The target was a transcriptional regulator of the ArsR family, from Actinomycetes: MSASAGLSPAATRDTQDLAKVLRVIADPVRLQLIALLADAPDQEACVCDLVEGTGLTQPTISHHLKKIHEVGLLDRERRGVWVYYRLRDGAMDAVAQQFSALGRPGA

The binder was an antibody Fv, with a heavy chain (HC) and a light chain (LC), and the starting design read: VH: QVQLQQPGTDLVKPGASVKLSCKASGYDFEDLQMHWVKQRPGQGLEWIGNIYSDDDEINQNEKFKNKATLTVDKSSSTAYMHLSSLTSEDSAVYYCAILHDIYKYWGQGTTLTVSS VL: DIVMTQSQKFMSTSVGDRVSVTCKASQNINKRLAWYQQKPGQSPKALIYSATNRRSGVPDRFTGSGSGTDFTLTISDVQSEDLTEYFCEQLDPLPLTFGGGTKLEIK

Backbone model:
Amino acid sequence: MSASAGLSPAATRDTQDLAKVLRVIADPVRLQLIALLADAPDQEACVCDLVEGTGLTQPTISHHLKKIHEVGLLDRERRGVWVYYRLRDGAMDAVAQQFSALGRPGA
Amino acid sequence: QVQLQQPGTDLVKPGASVKLSCKASGYDFEDLQMHWVKQRPGQGLEWIGNIYSDDDEINQNEKFKNKATLTVDKSSSTAYMHLSSLTSEDSAVYYCAILHDIYKYWGQGTTLTVSS
Amino acid sequence: DIVMTQSQKFMSTSVGDRVSVTCKASQNINKRLAWYQQKPGQSPKALIYSATNRRSGVPDRFTGSGSGTDFTLTISDVQSEDLTEYFCEQLDPLPLTFGGGTKLEIK
Repeated sequence: MSASAGLSPAATRDTQDLAKVLRVIADPVRLQLIALLADAPDQEACVCDLVEGTGLTQPTISHHLKKIHEVGLLDRERRGVWVYYRLRDGAMDAVAQQFSALGRPGA
Repeated sequence: QVQLQQPGTDLVKPGASVKLSCKASGYDFEDLQMHWVKQRPGQGLEWIGNIYSDDDEINQNEKFKNKATLTVDKSSSTAYMHLSSLTSEDSAVYYCAILHDIYKYWGQGTTLTVSS
Repeated sequence: DIVMTQSQKFMSTSVGDRVSVTCKASQNINKRLAWYQQKPGQSPKALIYSATNRRSGVPDRFTGSGSGTDFTLTISDVQSEDLTEYFCEQLDPLPLTFGGGTKLEIK
């Protein structure tokens, strides 16, 4: 039984999910924000701290963090009146692993 | 542009209840946190509490837990504060304010007078 | 609860002067402090957030400084419209608390 030309449903969903993440992070501001979170104590910061670190406006930073959070790369937590974003442990490694696997046979 | 609309005045009798309103516009009401602040002459500003519009989570100053109840109505983009068992100590200007990540945008305030 | 102390209730100044309004927190609040201006019969207007950052549209003559427990709002080249009341607010932890206010008056 030879493999048909059709793609498996699992492989198609994996590439669709990965493409969604890559579209979100293919943005220099979003990569800058991810890097700032990664370097922050406990890999977390609130929007107010990121305004000072980037020189971007608060609405701009909030928009970008929401997009990054929606694709599962960040945790979001309320502490008092502030919203903190944290880079999930291993999240960027998981994206890198999925991306690398695309170039390998049997991926 | 964010705008918060509050009624200018309200006059009520001791022992009654009142429901103060704060209508938001020019902002995505689903992503806001609404704060309420009391100001009496000579007493300064007192934070009453906040409510998040997306899930109705409330943080409230212990001083006001038996006095004030905070709610939101997403369909009308309006926040409410219910004050119960009114006394003369409740006569004040009551502000609503939105904290949008960094700083507050304030309403004009409602002057509440509790008088027999 | 954190007590916010503005030790001077009244300060006399003249147009063109440099004046500093102080605010002291009863414990370390890092930079979680805002400064407000309030004119008679009006609601508070935010000037400074995160202790040192000027809100958009606020004149350059307003500067915030400090961290931890000791905070200062400085007004250089005081204008007649600046002769009003100023409050600090701490924004972490809960409950949020305000300073008692400092009223600037004509000398």

Residues were numbered sequentially along each chain as shown, not by an antibody numbering scheme. Everything said here about structure or binding was computed; nothing was measured at the bench.

In the starting model, the binder sat over a strand-and-loop segment of the target running from Arg78 to Tyr84, and over neighbouring helical residues such as Cys48 and Gln58. Three acidic residues of CDR-H2 (HC Asp54, Asp55 and Glu57) formed salt bridges with the target's Arg78. HC Gln33, HC His35, HC Leu99 and LC Leu96 lay against the target's Val81, while CDR-H3 reached Gln58. From the light chain, Arg32 and Leu91 met the target's Trp82. Each mutant below was built on the best design so far, called the running best, and replaced it only if it was predicted to bind better.

## Mutant 1: HC Y52W

HC Tyr52, in CDR-H2, lay against the target's Arg78 and hydrogen-bonded to the backbone of Gly80. The substitution exchanged one aromatic ring for a larger one. For HC Y52W, the model expected binding to rise, and the mutant became the running best. Trp52 gave up the hydrogen bond to Gly80 but now covered Val81 and Val83 as well as Arg78. The likely reason is that the larger, more nonpolar ring buried more of the target's valine surface than the lost hydrogen bond was worth.

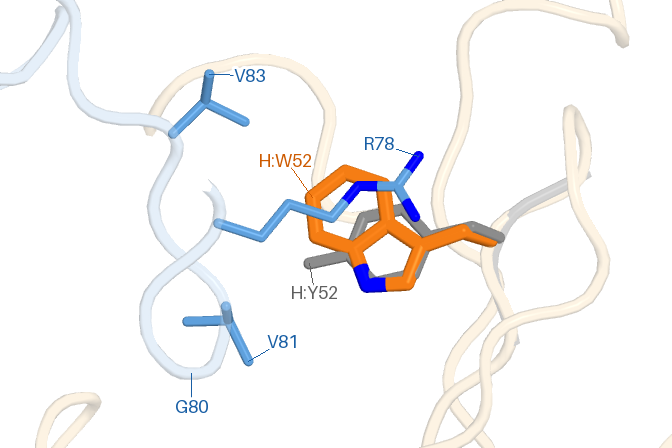
HC Y52W beside the target's Arg78, Gly80, Val81 and Val83, with the old side chain in gray, the new one in orange and the target's residues in blue. The close-ups each come from a single predicted structure, whose polar contacts are dashed; only those that persist from model to model count as bonds in the text.

## Mutant 2: HC D28N, HC D101N, HC K104T and LC N30G

Of these four positions, only HC Asp101, in CDR-H3, had settled contacts: it hydrogen-bonded to the target's Gln58 and Ser62 and lay against Gln58. The four substitutions together were expected to leave binding as it was, so the running best stood. Asn101 lost those contacts and came only marginally near Cys48 and Trp82. HC Ile102 also left Cys48, and LC Lys31 lost its salt bridge with Glu52, while HC Asn59 gained a hydrogen bond to the backbone of Gly80. That gain may have offset some of the losses, but the contacts alone do not settle why the prediction held level.

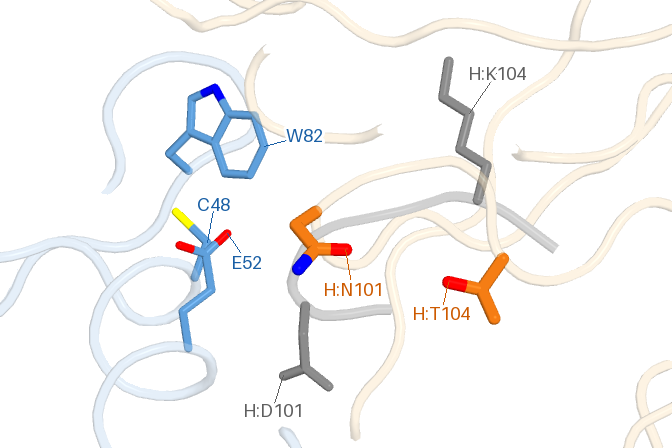
HC D101N and HC K104T near the target's Cys48, Glu52 and Trp82, with the old binder laid onto the new pose.

## Mutant 3: HC E30T

HC Glu30, in CDR-H1, had no lasting contact with the target. The substitution replaced its negative charge with a small polar side chain. My read on HC E30T was that it probably made no real difference to affinity, and it was not carried forward. Thr30 stayed clear of the target too, which fits a position outside the modelled interface.

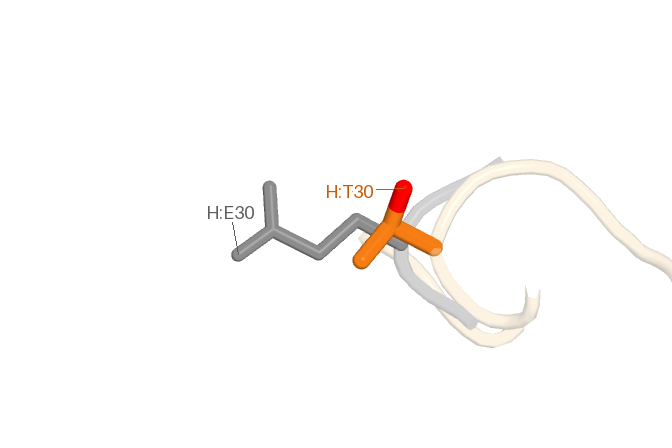
HC E30T, with no target residue close enough to be drawn.

## Mutant 4: HC N50T, HC D54P, LC S50N and LC L94E

HC Asp54 held a salt bridge with the target's Arg78, and LC Leu94, in CDR-L3, lay against Gly80. HC Asn50 and LC Ser50 only grazed the target, at Val81 and Glu52 respectively. For this variant, we would expect binding to be far weaker than the running best's, which was kept. The model gave no reliable placement of the mutant, so there were no new contacts to read. HC D54P removed a negative charge opposite Arg78, a plausible contributor, but the four effects cannot be separated.

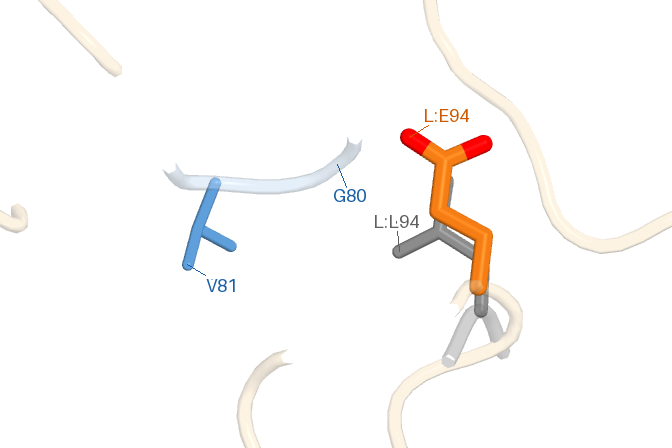
LC L94E near the target's Gly80 and Val81.

## Mutant 5: LC I29V

LC Ile29, in CDR-L1, made no settled contact with the target. The substitution trimmed it to a slightly smaller nonpolar residue. For LC I29V, the model expected binding to hold, and the running best was unchanged. Val29 made no contact either. The salt bridge between LC Lys31 and the target's Glu52 disappeared, which suggests that this bridge contributed little to the prediction.

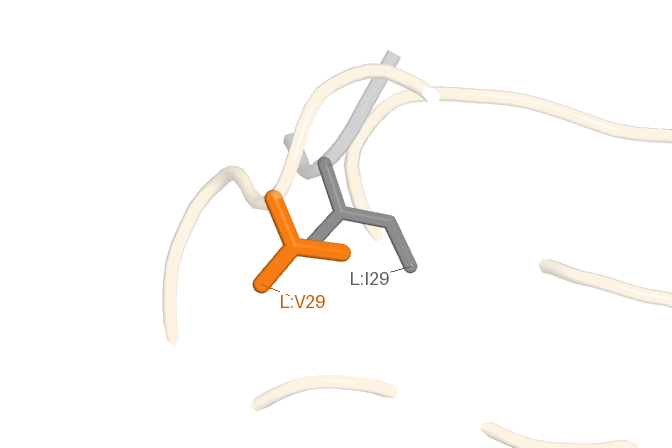
LC I29V, with no target residue close enough to be drawn.

## Mutant 6: HC D55Q, HC E57Q, LC R32Y and LC L96V

HC Asp55 and HC Glu57 each formed a salt bridge with the target's Arg78. LC Arg32 bridged to Asp49, hydrogen-bonded to Tyr84 and lay against Trp82, while LC Leu96 lay against Val81. Together, the four substitutions were expected to weaken binding, and none was carried forward. Gln55 no longer touched Arg78 and Gln57 only grazed it. Tyr32 kept Trp82 but lost Asp49 and Tyr84, and the shorter Val96 lost Val81. Elsewhere, HC His35, HC Ile102 and LC Leu91 also lost contacts, against one new hydrogen bond from LC Asp92 to Trp82. A likely factor is that neutral glutamines could not replace the acids' charge attraction to Arg78, though no single substitution can be blamed.

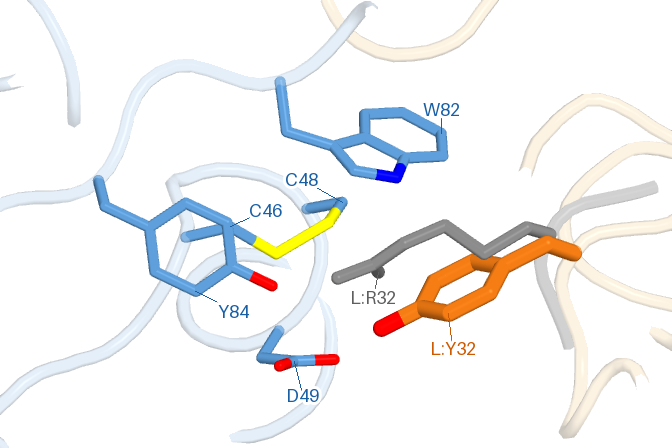
LC R32Y near the target's Cys46, Cys48, Asp49, Trp82 and Tyr84.

## Mutant 7: HC Q33R, HC I102V, LC S50R and LC L96Y

HC Gln33, in CDR-H1, hydrogen-bonded to the backbone of the target's Val81 and lay against that residue. HC Ile102 filled space beside Cys48 and Val51, LC Leu96 covered Val81, and LC Ser50 was only marginally near Glu52. My read on this set was a large probable loss in affinity, so the running best stayed. No dependable pose emerged. Three of the four substitutions altered side chains already in firm contact, which may explain the loss, but the model does not show which mattered.

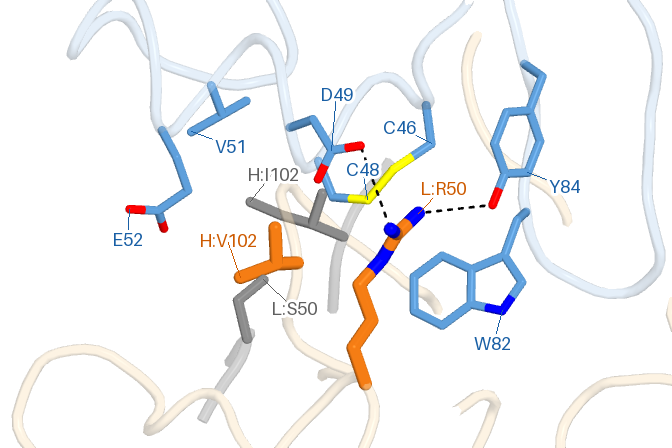
HC I102V and LC S50R near the target's Cys46, Cys48, Asp49, Val51, Glu52, Trp82 and Tyr84.

## Mutant 8: HC D31S, HC Q33K, HC D54E and LC N53K

HC Asp31 formed a salt bridge with the target's Lys66, HC Gln33 held Val81 as before, and HC Asp54 bridged to Arg78. LC Asn53 made only slight contact with Glu52. For this variant, we would expect binding to be far weaker than the running best's, and all four substitutions were dropped. Again the pose could not be trusted. HC D31S took away the negative partner of Lys66, a plausible part of the loss. HC D54E kept its charge on a longer side chain, and its own effect remains unknown.

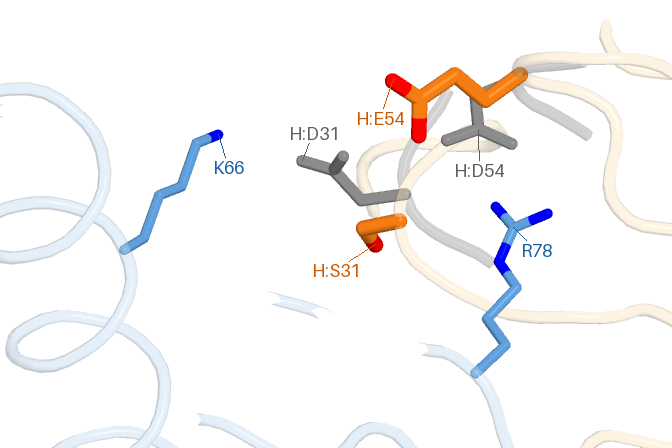
HC D54E and HC D31S near the target's Lys66 and Arg78, with the variant laid onto the earlier design's pose.

## Mutant 9: HC L32E, HC S53V, HC H100Y and HC I102L

HC Leu32 and HC Ser53 had no settled contacts. In CDR-H3, HC His100 was only marginally near the target's Gln58, while HC Ile102 lay against Cys48 and Val51. For these four substitutions, the model expected binding to rise, and all four entered the new running best. Tyr100 now lay against Pro59, and Leu102 reached Gln58 and Trp82 in addition to Cys48 and Val51. HC Asp101 shifted, exchanging its earlier contacts with Gln58 for a hydrogen bond from its own backbone to Gln58 and contact with Pro59. The salt bridge from LC Lys31 to Glu52 was lost. The fuller nonpolar and aromatic contact from CDR-H3 probably helped, although the four were never tested apart.

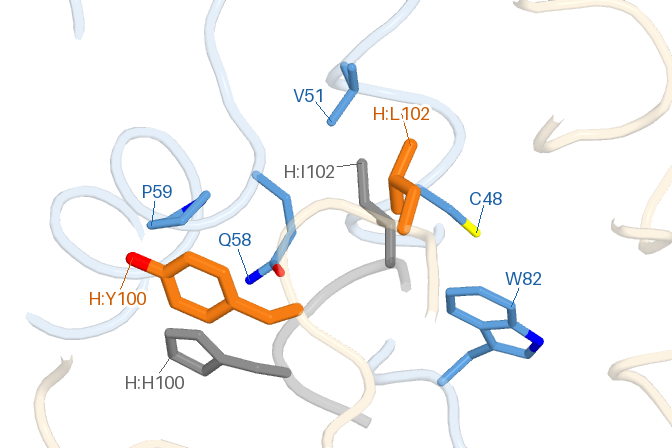
HC I102L and HC H100Y near the target's Cys48, Val51, Gln58, Pro59 and Trp82.

## Mutant 10: LC L33F

LC Leu33, in CDR-L1, did not contact the target. The substitution put an aromatic ring in place of a branched aliphatic side chain. LC L33F was expected to leave binding as it was, and the running best stood. Phe33 made no target contact, consistent with the flat result.

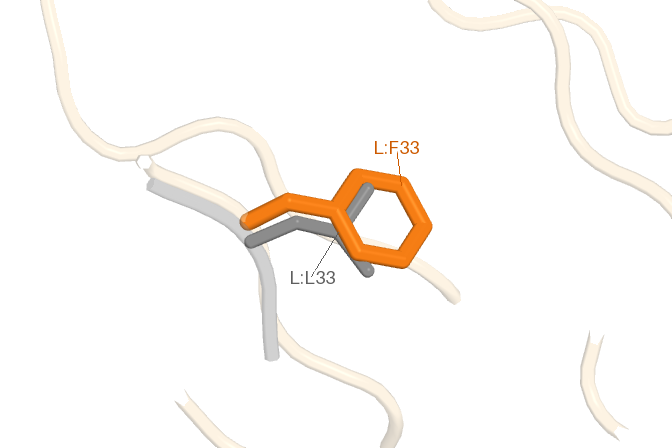
LC L33F, with no target residue close enough to be drawn.

## Mutant 11: HC D28T

HC Asp28, in CDR-H1, had no firm contact with the target. The substitution removed its negative charge. My read on HC D28T was probably no real difference in affinity, and Asp28 was retained. Thr28 also stayed away from the target, so its change of charge probably had little to act on.

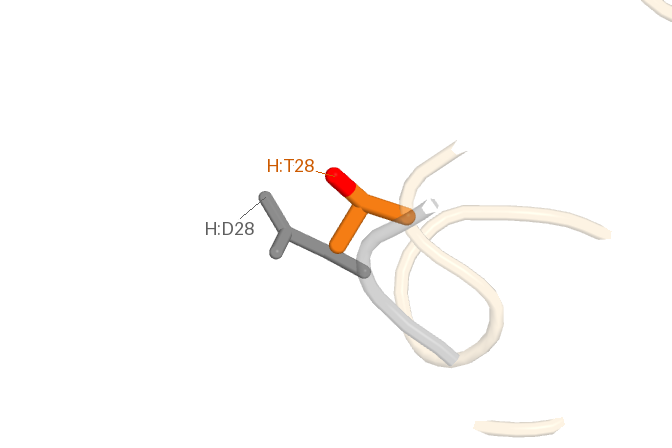
HC D28T, with no target residue close enough to be drawn.

## Mutant 12: HC D54K, HC Y100F, HC D101T and LC L91F

HC Asp54 bridged to the target's Arg78, and HC Tyr100 lay against Pro59. HC Asp101 hydrogen-bonded to Gln58 through its own backbone, and through its side chain to the backbone of Gln58, while also touching Pro59. LC Leu91 lay against Trp82 and hydrogen-bonded to it through its backbone. For this variant, we would expect binding to be far weaker than the running best's, which was kept. No trustworthy pose was obtained. HC D54K set a positive charge where a negative one had faced Arg78, and that repulsion is a likely contributor, though not a proven sole cause.

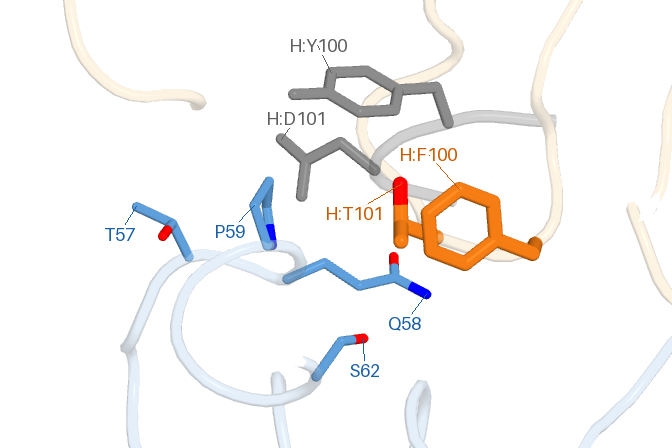
HC D101T and HC Y100F near the target's Thr57, Gln58, Pro59 and Ser62.

## Mutant 13: LC N30G

LC Asn30, in CDR-L1, had no settled contact with the target. The substitution removed its side chain altogether. For LC N30G, the model expected binding to hold, and the running best did not change. Gly30 made no contact either, as expected of a residue whose side chain was not engaging the target.

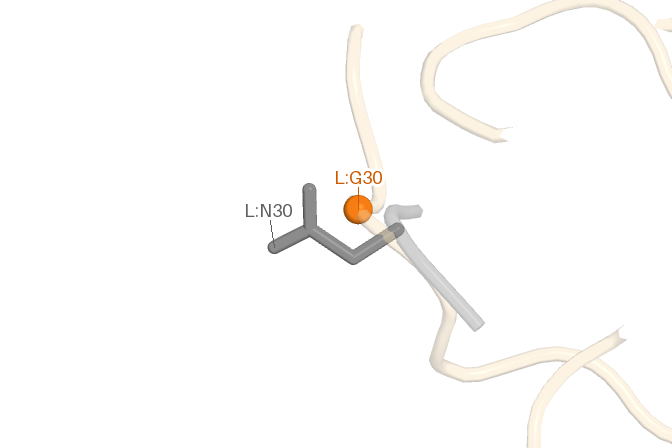
LC N30G, with no target residue close enough to be drawn.

## Mutant 14: HC D55F, HC Y100F, HC D101N and LC L91F

HC Asp55 formed a salt bridge with the target's Arg78. HC Tyr100, HC Asp101 and LC Leu91 held the contacts with Pro59, Gln58 and Trp82 described for Mutant 12. The combination was expected to weaken binding greatly, and it was set aside. The model could not place it with confidence. HC D55F replaced a charge partner of Arg78 with an uncharged ring, which may have contributed, but Y100F and L91F were again present and no substitution was isolated.

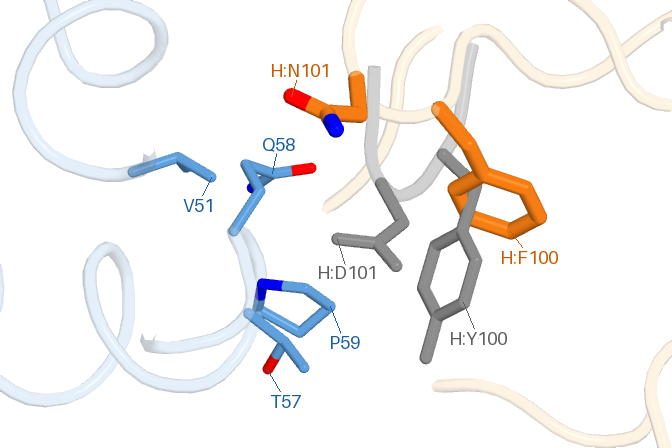
HC D101N and HC Y100F near the target's Val51, Thr57, Gln58 and Pro59, with the variant laid onto the earlier design's pose.

## Mutant 15: HC E30T

This substitution returned, now on the newer running best. HC Glu30 still had no firm contact with the target. My read on HC E30T was again probably no real difference, and Glu30 was kept. Thr30 remained out of contact, so the position appeared neutral in both backgrounds.

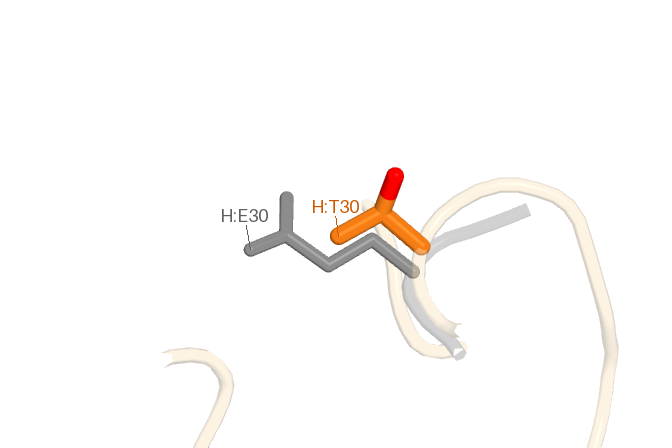
HC E30T on the newer running best, with no target residue close enough to be drawn.

## Mutant 16: HC Y103A, HC K104T, LC L33F and LC P93V

None of these four residues had a settled contact with the target. Two lay in CDR-H3, one in CDR-L1 and one in CDR-L3. For this variant, we would expect binding to be stronger than the running best's, and all four substitutions were carried forward. None of the new side chains touched the target, and LC Leu91 and LC Asp92 no longer lay against Trp82. The contacts therefore do not explain the gain. LC L33F alone had been neutral in this same background, but the other three were not isolated there.

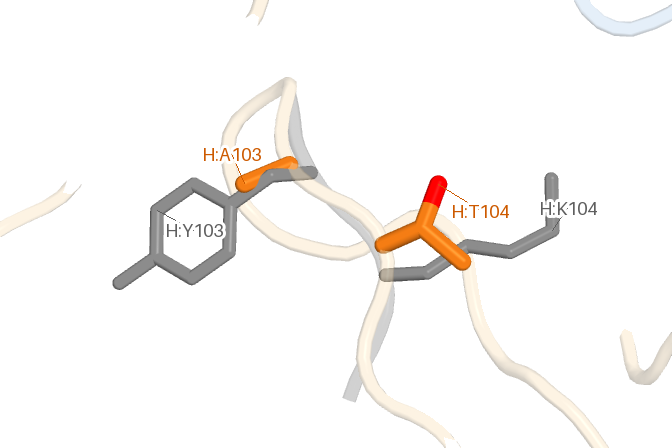
HC Y103A and HC K104T, with no target residue close enough to be drawn.

## The best design and what the target wants

Mutant 16 was the overall best, predicted to bind far better than the starting design: VH: QVQLQQPGTDLVKPGASVKLSCKASGYDFEDEQMHWVKQRPGQGLEWIGNIWVDDDEINQNEKFKNKATLTVDKSSSTAYMHLSSLTSEDSAVYYCAILYDLATYWGQGTTLTVSS VL: DIVMTQSQKFMSTSVGDRVSVTCKASQNINKRFAWYQQKPGQSPKALIYSATNRRSGVPDRFTGSGSGTDFTLTISDVQSEDLTEYFCEQLDVLPLTFGGGTKLEIK

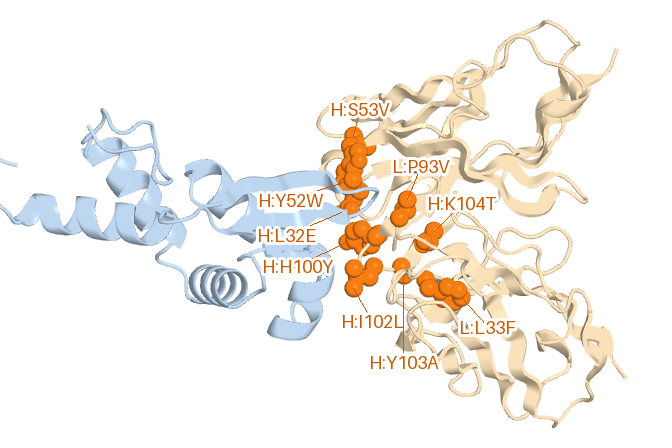
The whole final complex, with the target in pale blue, the binder in pale orange and the side chains that differ from the start as orange spheres.

The predictions favored a binder that met Arg78 with negative charge. HC Asp54, Asp55 and Glu57 all kept salt bridges to it in the final model, and every mutant that altered one of them was predicted to be worse, though always alongside other changes. HC Asp31 played a similar part opposite Lys66. Around Val81 and Val83, the target favored broad nonpolar contact. HC Trp52 was the clearest case, since it was tested alone, and HC Leu99 and LC Leu96 served the same surface. HC Gln33 was best left as a neutral hydrogen-bonding residue: both variants with a positive charge there did far worse, again in company.

On the helical side, the favored CDR-H3 placed Tyr100 against Pro59, Asp101 at Gln58 and Leu102 against Cys48 and Val51. Asp101 deserves caution rather than a rule, because D101N was tolerated in one combination and present in a large predicted loss in another. On the light chain, Arg32 contacted Trp82 and Tyr84, and Leu91 kept its backbone hydrogen bond to Trp82.

The predictions advised against neutralizing or reversing the acids near Arg78, and against changing several contact residues at once. Positions away from the target, such as HC 28, HC 30, LC 29 and LC 30, tolerated substitution without visible benefit. Mutant 16 is a reminder that combined changes outside the interface can still shift a prediction for reasons the contacts do not reveal.